# Mutating a minibinder against the GlmZ(sRNA)-inactivating NTPase

The target is the GlmZ(sRNA)-inactivating NTPase of *Amycolatopsis*, possibly represented here by a single domain.

Target sequence: MIQPAVNELTKVIVESFGYLHGEPPQAHLVVDLRNCLHNPAADPAMREMTGLYPQVHQHVLDTPGTFDVLAGVLETTRVLHRLHDLRSRKVTVAFGCAGGRHRSVVLANELTAALNREGIATTVTHRDISRPVVRTNR

Starting minibinder, 64 residues: SVEEKFEKASGDKMEIYYEFALAYLELGEGEYSEELGEIYSKFSAKERANLAMILSAILNYLND

Predicted complex (target, then binder):
């Protein structure tokens, strides 16, 4: 994994993480997905996959609330990007779910793609995507 | 498409959120004009939640 693949043209840095695998990263916006999006890890078949797998990706996109979260975060990131010239700092956004493998990976990838489509140079990293699955009852 | 769902879910108040951000920075936390107060009074619950997220992120950005 590239740590981080940030150059001087990058304006936004997006990260995914798992709350079960450590403290949230320090970021301008930290989005906690545990309380608003259903956990796909309840399905044993998806539990061992990641949000890079098409089945998990589509499942998360079909989860009620996903696009409302993404829209709010996109709007917030656009505002911070416009403020960039005031501080000359890159904007940092982090998505967290329990394991950091499914929901946070999908939303981080979707935000990154959306920002790049509108010409805001954005990179993404997935902090915990290769970590072992942590079995929980939630 | 995913891009279309993004745009449908996004509010069309991006410019007004940006104006709130600038006014917040100029007037300081806890101060705002009656004009901004009137605009805010017309926000839906979703728009108020979005604005709260934006203002919180601005404070984090400025304090970084």
């Amino acid at each position: 994994m590239i740590q981080p693949a940030v150059n001087e043209l990058t304006k936004v840095i997006v990260e995914s993480f798992g709350y079960l695998h450590g403290e949230p990263p320090q970021a301008h916006l930290v989005v906690d997905l545990r309380n608003c999006l259903h956990n796909p890890a309840a399905d044993p078949a998806m539990r061992e996959m990641t949000g890079l797998y098409p089945q998990v990706h589509q499942h998360v996109l079909d989860t009620p609330g996903t696009f409302d979260v993404l829209a709010g975060v996109l709007e917030t990131t656009r505002v911070l990007h416009r403020l960039h010239d005031l501080r000359s700092r890159k904007v940092t956004v982090a998505f967290g779910c329990a394991g950091g493998r499914h929901r946070s990976v999908v939303l981080a990838n979707e935000l990154t793609a959306a920002l790049n489509r509108e010409g805001i140079a954005t990179t993404v990293t997935h902090r915990d995507i290769s970590r072992p699955v942590v079995r929980t009852n939630r | 498409s995913v891009e279309e769902k993004f745009e449908k879910a996004s509010g069309d108040k991006m410019e007004i959120y940006y104006e709130f951000a600038l006014a917040y920075l100029e007037l300081g936390e806890g101060e705002y004009s009656e004009e901004l107060g009137e605009i805010y009074s017309k926000f839906s619950a979703k728009e108020r939640a979005n604005l709260a997220m934006i203002l919180s992120a601005i404070l984090n950005y400025l304090n970084d």

The target's site combines a helical surface, running from Asp68 to His84, with strand residues Leu29 and Val91 and loop residues including His28 and Arg89. All structures and changes in binding described here come from computational prediction, with no laboratory measurement. Each trial mutates the best binder so far, called the template.

## Trial 1: Glu3→Trp + Tyr40→Phe + Ser41→Lys

This variant is a better predicted binder and becomes the template. In binder helix 1, Glu3 gives up a salt bridge to target Arg117, and Trp3 finds no stable partner. Positions 40 and 41, in helix 3, remain outside the interface. Binder Met14, Tyr17 and Tyr18 gain packing against target Arg82, Val79 and Leu86, respectively, which may outweigh contacts lost along helix 1. No single mutation can be credited.

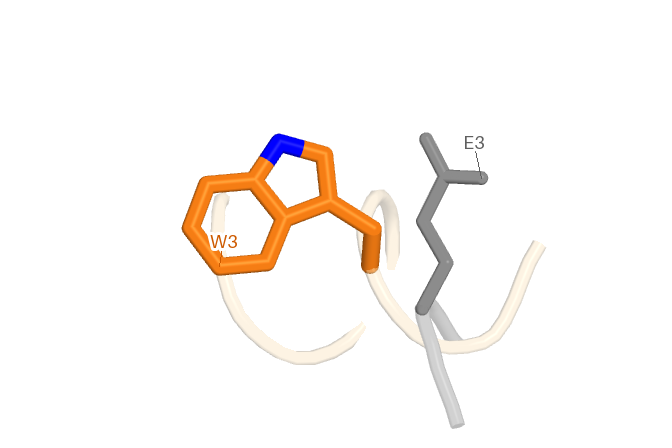
Glu3→Trp, with no target residue near enough to draw; close-ups show old side chains in gray, new ones in orange and target residues in blue. Only one of the repeated predictions is pictured each time, with dashes for its possible hydrogen bonds; the text goes by what most predictions agree on, which may be fewer bonds.

## Trial 2: Phe6→Glu + Glu7→Ile + Lys13→Leu + Tyr18→Thr

These mutations are expected to reduce affinity sharply. Binder loop residue 13 loses its salt bridge to target Glu75, and position 18, in helix 2, trades target Leu83 and Leu86 for Arg82. The binder shifts, with Glu6 against target Phe67 and Ile7 against target Ala71. These contacts apparently compensate poorly for the lost charge pair and hydrophobic packing.

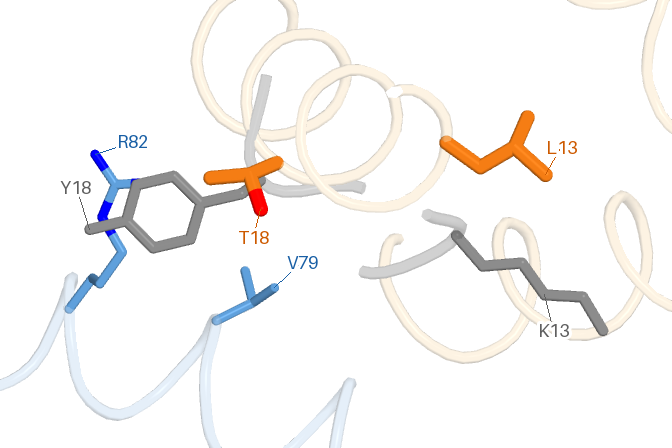
Tyr18→Thr + Lys13→Leu, with target Val79 and Arg82.

## Trial 3: Asp12→Glu + Glu15→Lys + Ile16→Ser

The combination is predicted to be very harmful, leaving no reliable binding mode. None of these residues, in the binder's first loop and helix 2, consistently touches the target in the template, so contacts do not explain the result.

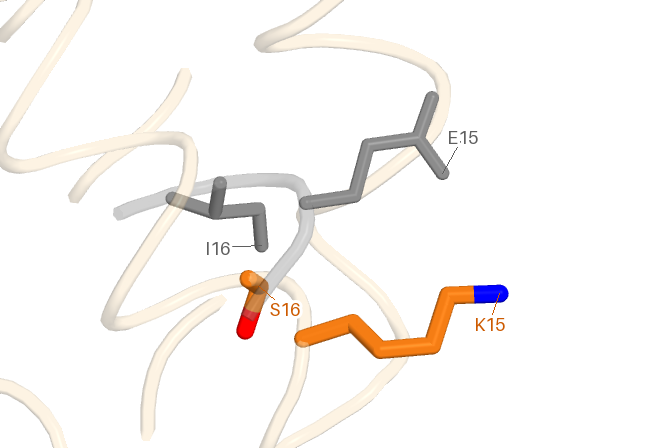
Glu15→Lys + Ile16→Ser, with no target residue nearby.

## Trial 4: Asp12→Glu + Glu15→Lys + Phe40→Tyr + Arg48→Lys

The result is a far poorer predicted binder that cannot be placed confidently. All four positions, including 48 in binder helix 4, lie outside the template's interface, and the cause is again unclear.

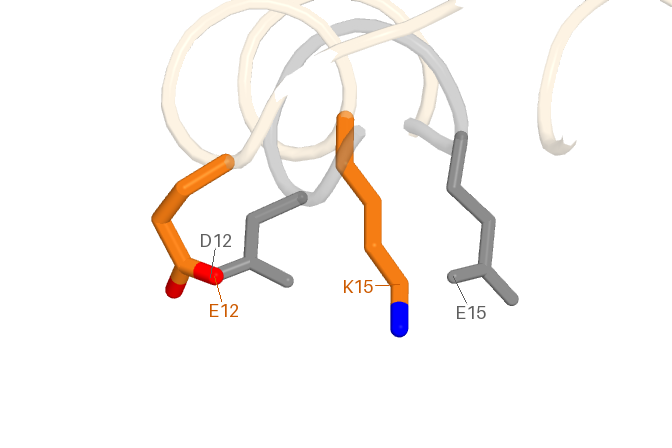
Asp12→Glu + Glu15→Lys, with no target residue in range.

## Trial 5: Asp12→Glu + Glu15→Lys + Gly30→Ala + Ser56→Arg

This set is predicted to stabilize the complex, and all four mutations are carried forward. None makes a lasting target contact, but the binder repositions. Its Ser1 hydrogen-bonds to target Glu75, Trp3 meets target Val79, and Lys46 pairs with target Asp68, while binder Met14 and Tyr17 lose packing. Since Glu12 and Lys15 also appear in the two preceding trials, their effect seems to depend on the accompanying mutations.

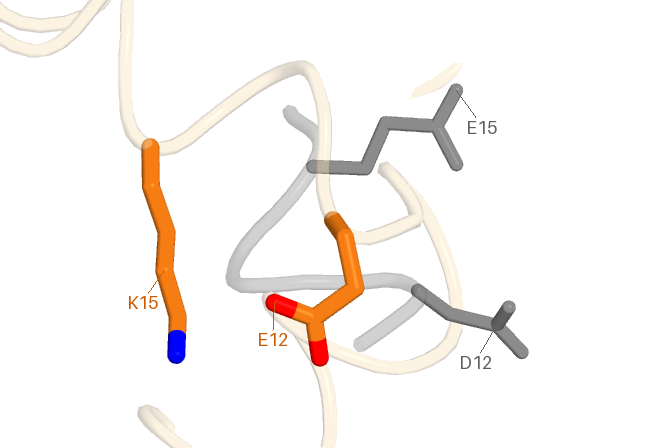
Glu15→Lys + Asp12→Glu, with no target residue close enough to show.

## Trial 6: Lys46→Ile + Met53→Val + Leu62→Gln

Predicted affinity falls steeply, and no credible complex emerges. All three positions lie in binder helix 4. Isoleucine cannot keep the salt bridge to target Asp68, and valine probably lacks methionine's reach toward target Leu29, Gly72 and Val73. Binder Leu62 bonds to target Arg87 through its backbone, so its side chain's role is less clear.

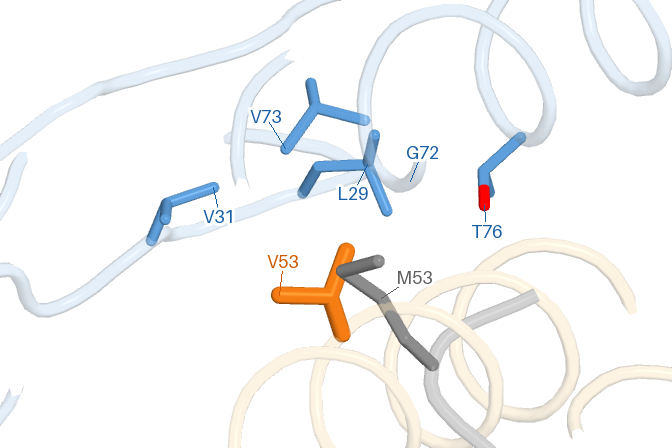
Met53→Val, with target Leu29, Gly72, Val73 and Thr76.

## Trial 7: Lys46→Arg + Asn50→Val + Leu62→Glu

Together these are predicted to destabilize the complex severely, leaving its geometry uncertain. Arginine preserves the charge facing target Asp68, binder Asn50 only grazes target Gly72, and glutamate could retain the backbone bond to target Arg87. Contacts offer little explanation, although valine's low helix propensity might unsettle helix 4.

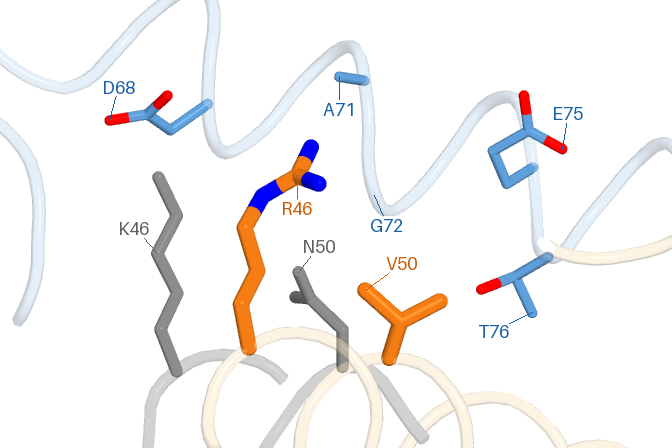
Lys46→Arg + Asn50→Val, with target Asp68, Gly72 and Glu75.

## Trial 8: Lys46→Ile + Tyr61→Val + Leu62→Val

This is a much poorer predicted binder, with no dependable placement. In the template, Tyr61 of helix 4 nestles among target His28, Leu80, Leu83, Arg87, Arg89 and Val91 and hydrogen-bonds to the Arg89 backbone. Valine probably leaves that pocket underfilled, though the charge facing target Asp68 is also removed.

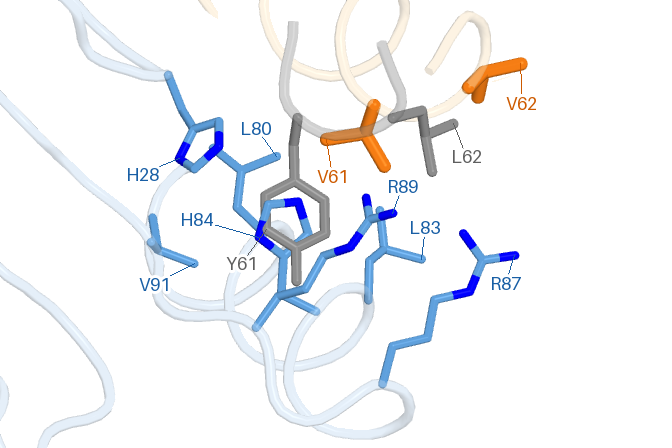
Tyr61→Val + Leu62→Val, with target His28, Leu80, Leu83, Arg87 and Arg89.

## Trial 9: Ile54→Val + Tyr61→Gln + Asp64→Gln

A large loss of affinity is expected, and the binder docks differently. Its Ile54 spans target Glu75, Thr76 and Val79, whereas the shorter valine reaches only Thr76. Gln61 leaves the tyrosine's pocket, and terminal Gln64 loses aspartate's hold on target His28 and Arg89. Helix 4 seems to lose several anchors at once.

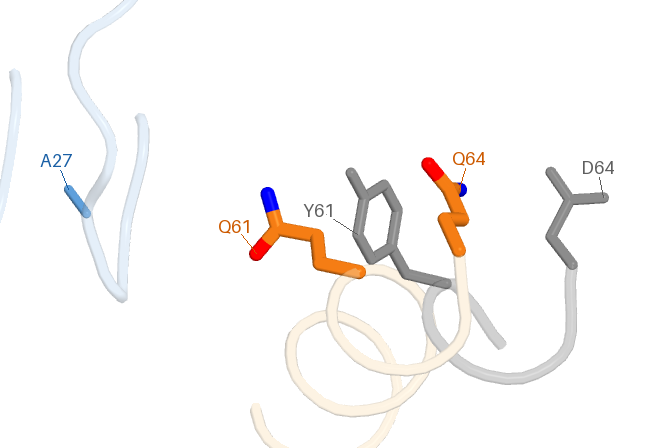
Tyr61→Gln + Asp64→Gln, with target Ala27.

## Trial 10: Ala57→Lys + Ile58→Arg

The pair is predicted to be strongly harmful, and no convincing pose remains. In binder helix 4, Ala57 fits against target Leu29 and Leu80, and Ile58 against target Val79, Leu80 and Leu83. Long, charged side chains would probably crowd this hydrophobic patch and be costly to bury.

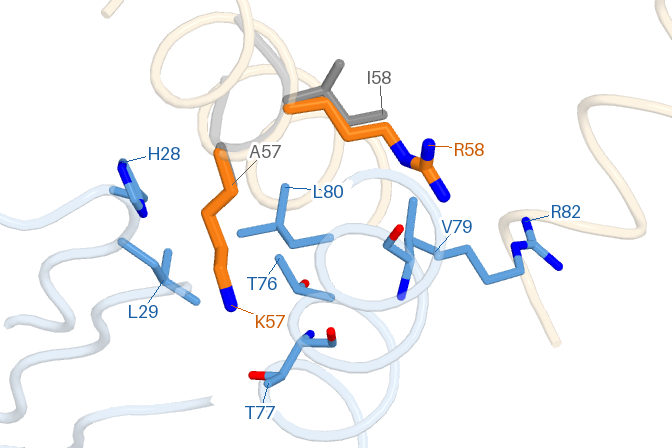
Ala57→Lys + Ile58→Arg, with target Leu29, Val79 and Leu80.

## Trial 11: Ala45→Glu + Arg48→Lys + Tyr61→Phe

These mutations are expected to reduce affinity greatly, with the binding mode unresolved. Binder positions 45 and 48 have no regular target partner in the template. Phenylalanine keeps the ring at 61 but lacks the hydroxyl that bonds to the target Arg89 backbone, a plausible cause that this trial does not isolate.

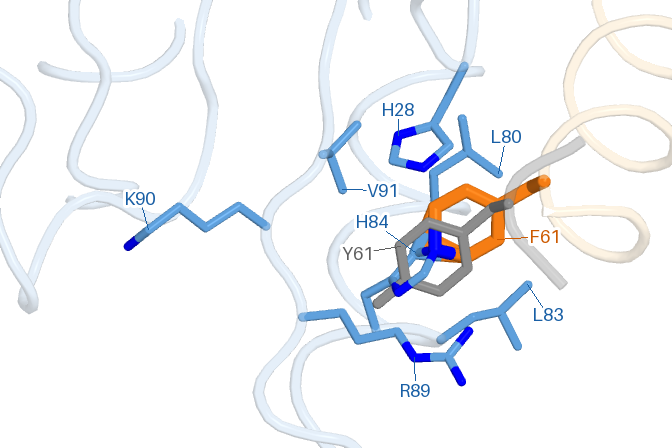
Tyr61→Phe, with target His28, Leu80, Arg89 and Val91.

## Trial 12: Glu7→Gln + Asn60→Ser

Marked destabilization is predicted, and the binder has no trustworthy position. Glutamine removes the helix 1 charge that pairs with target Arg82. In helix 4, serine may be too short to reproduce Asn60's packing against target His28 and its hydrogen bond to that residue's backbone. Either loss could matter.

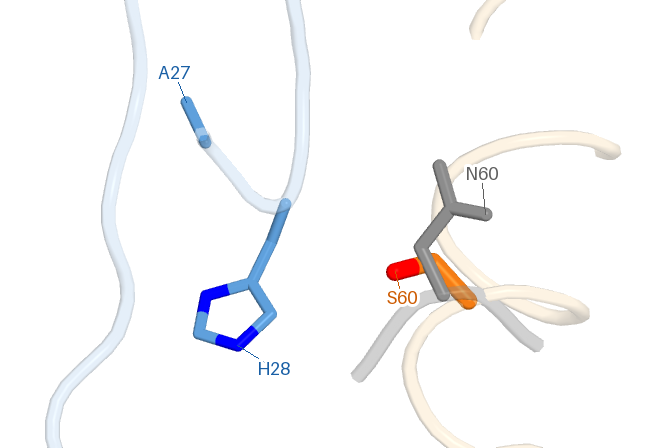
Asn60→Ser, with target Ala27 and His28.

## Trial 13: Ser10→Val + Glu31→Asp + Ala45→Glu + Asp64→Gln

The variant is a far poorer predicted binder. The first three positions stay outside the interface. Binder Asp64 hydrogen-bonds to and lies against target His28 and Arg89, but Gln64 merely brushes them, and binder Tyr61 loses target Val91. A loosened binder C-terminus is the likeliest explanation.

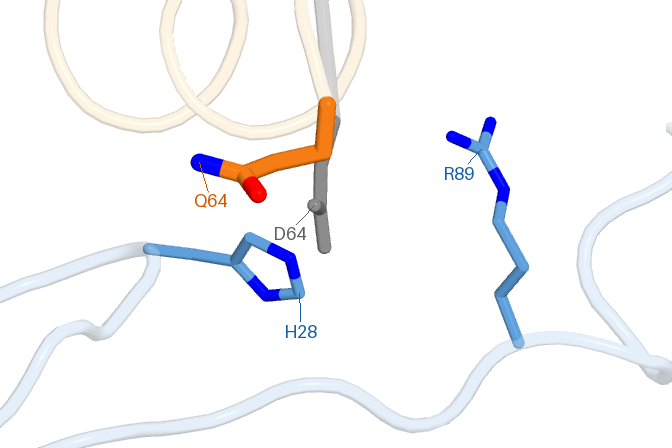
Asp64→Gln, with target His28 and Arg89.

## Trial 14: Ser10→Val + Met14→Asp

This pair is expected to enhance affinity and joins the template. Neither position, in binder helix 1 and the following loop, holds a target contact before or after, so the gain is unexplained. Binder Asp64 loses its salt bridge to target Arg89 but keeps its hydrogen bonds and packing, suggesting that these matter more than the charge pair.

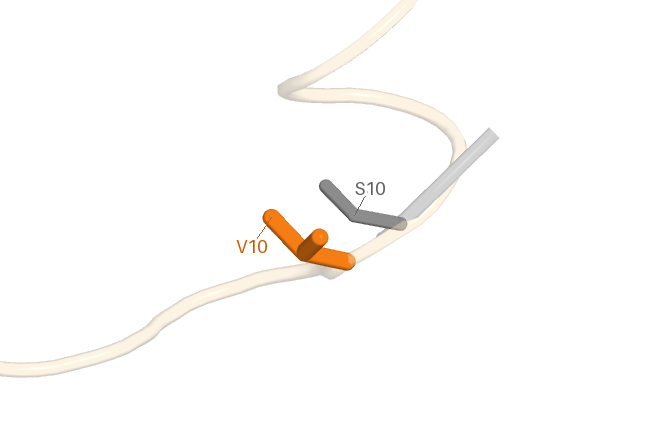
Ser10→Val, with no target residue nearby.

## Trial 15: Val10→Ser + Glu31→Asp + Met53→Gln + Tyr61→Phe

The set is predicted to be highly harmful, yielding no reliable complex. Binder positions 10 and 31 lie outside the template's interface. Gln53 puts a polar amide where methionine meets target Leu29 and Gly72, while Phe61 again forfeits the bond to the target Arg89 backbone. Both may contribute.

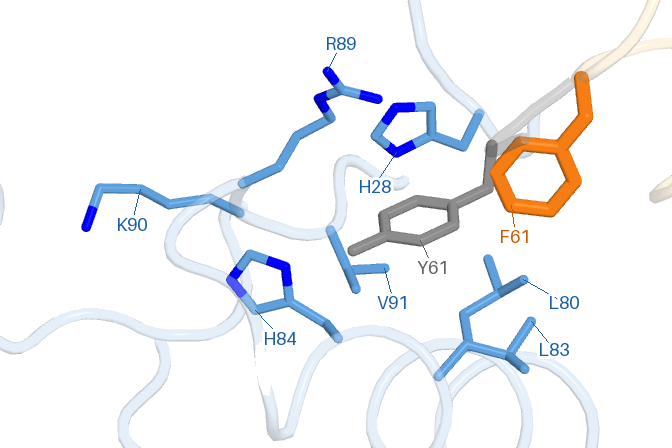
Tyr61→Phe, with target His28, Leu83, His84 and Arg89.

## Trial 16: Glu7→Trp + Lys46→Ala + Ala57→Ile

Much weaker binding is predicted, without a well-defined pose. Binder Glu7 only skims target Arg82 in the template, so the other mutations are likelier causes. Ala46 cannot pair with target Asp68, and branched Ile57 may overfill the space beside target Leu29 and Leu80.

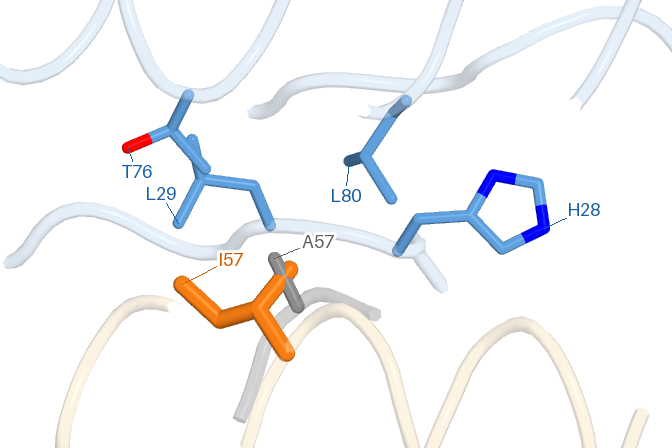
Ala57→Ile, with target His28, Leu29, Thr76 and Leu80.

## The resulting design and the target's preferences

The best design comes from trial 14 and carries Glu3→Trp + Ser10→Val + Asp12→Glu + Met14→Asp + Glu15→Lys + Gly30→Ala + Tyr40→Phe + Ser41→Lys + Ser56→Arg. It is a far better predicted binder than the starting design, with a confidently modelled interface.

Final sequence: SVWEKFEKAVGEKDKIYYEFALAYLELGEAEYSEELGEIFKKFSAKERANLAMILRAILNYLND

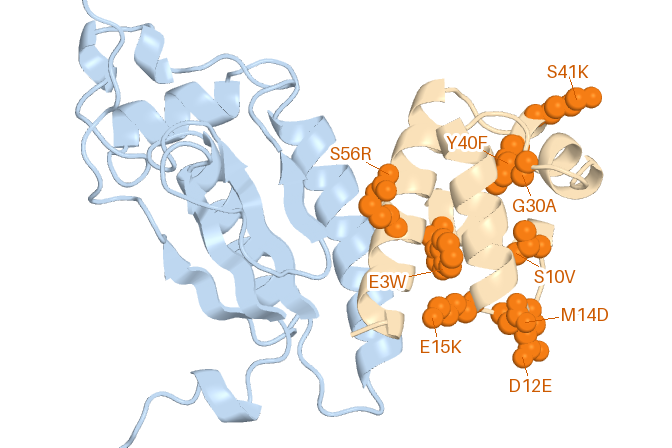
The final complex, with the target pale blue, the binder pale orange and side chains that differ from the start as orange spheres.

The predictions favor a binder whose helix 4 presents a hydrophobic face, made of Met53, Ile54, a small Ala57 and Ile58, to target Leu29, Thr76, Val79, Leu80 and Leu83. At one end, binder Lys46 supplies a positive charge for target Asp68. At the other, binder Asn60, Asp64 and the ring and hydroxyl of Tyr61 provide packing and hydrogen bonds around target His28 and Arg89. The binder's N-terminus adds hydrogen bonds to target Glu75, with Trp3 covering target Val79.

Apart from Trp3, the retained mutations lie outside the interface and presumably act indirectly. The predictions disfavor charge or bulk at binder position 57, charge at 58, shorter or polar side chains on the hydrophobic face, and replacement of Lys46, Asn60, Tyr61 or Asp64. Because every trial combines mutations, each of these preferences remains an inference.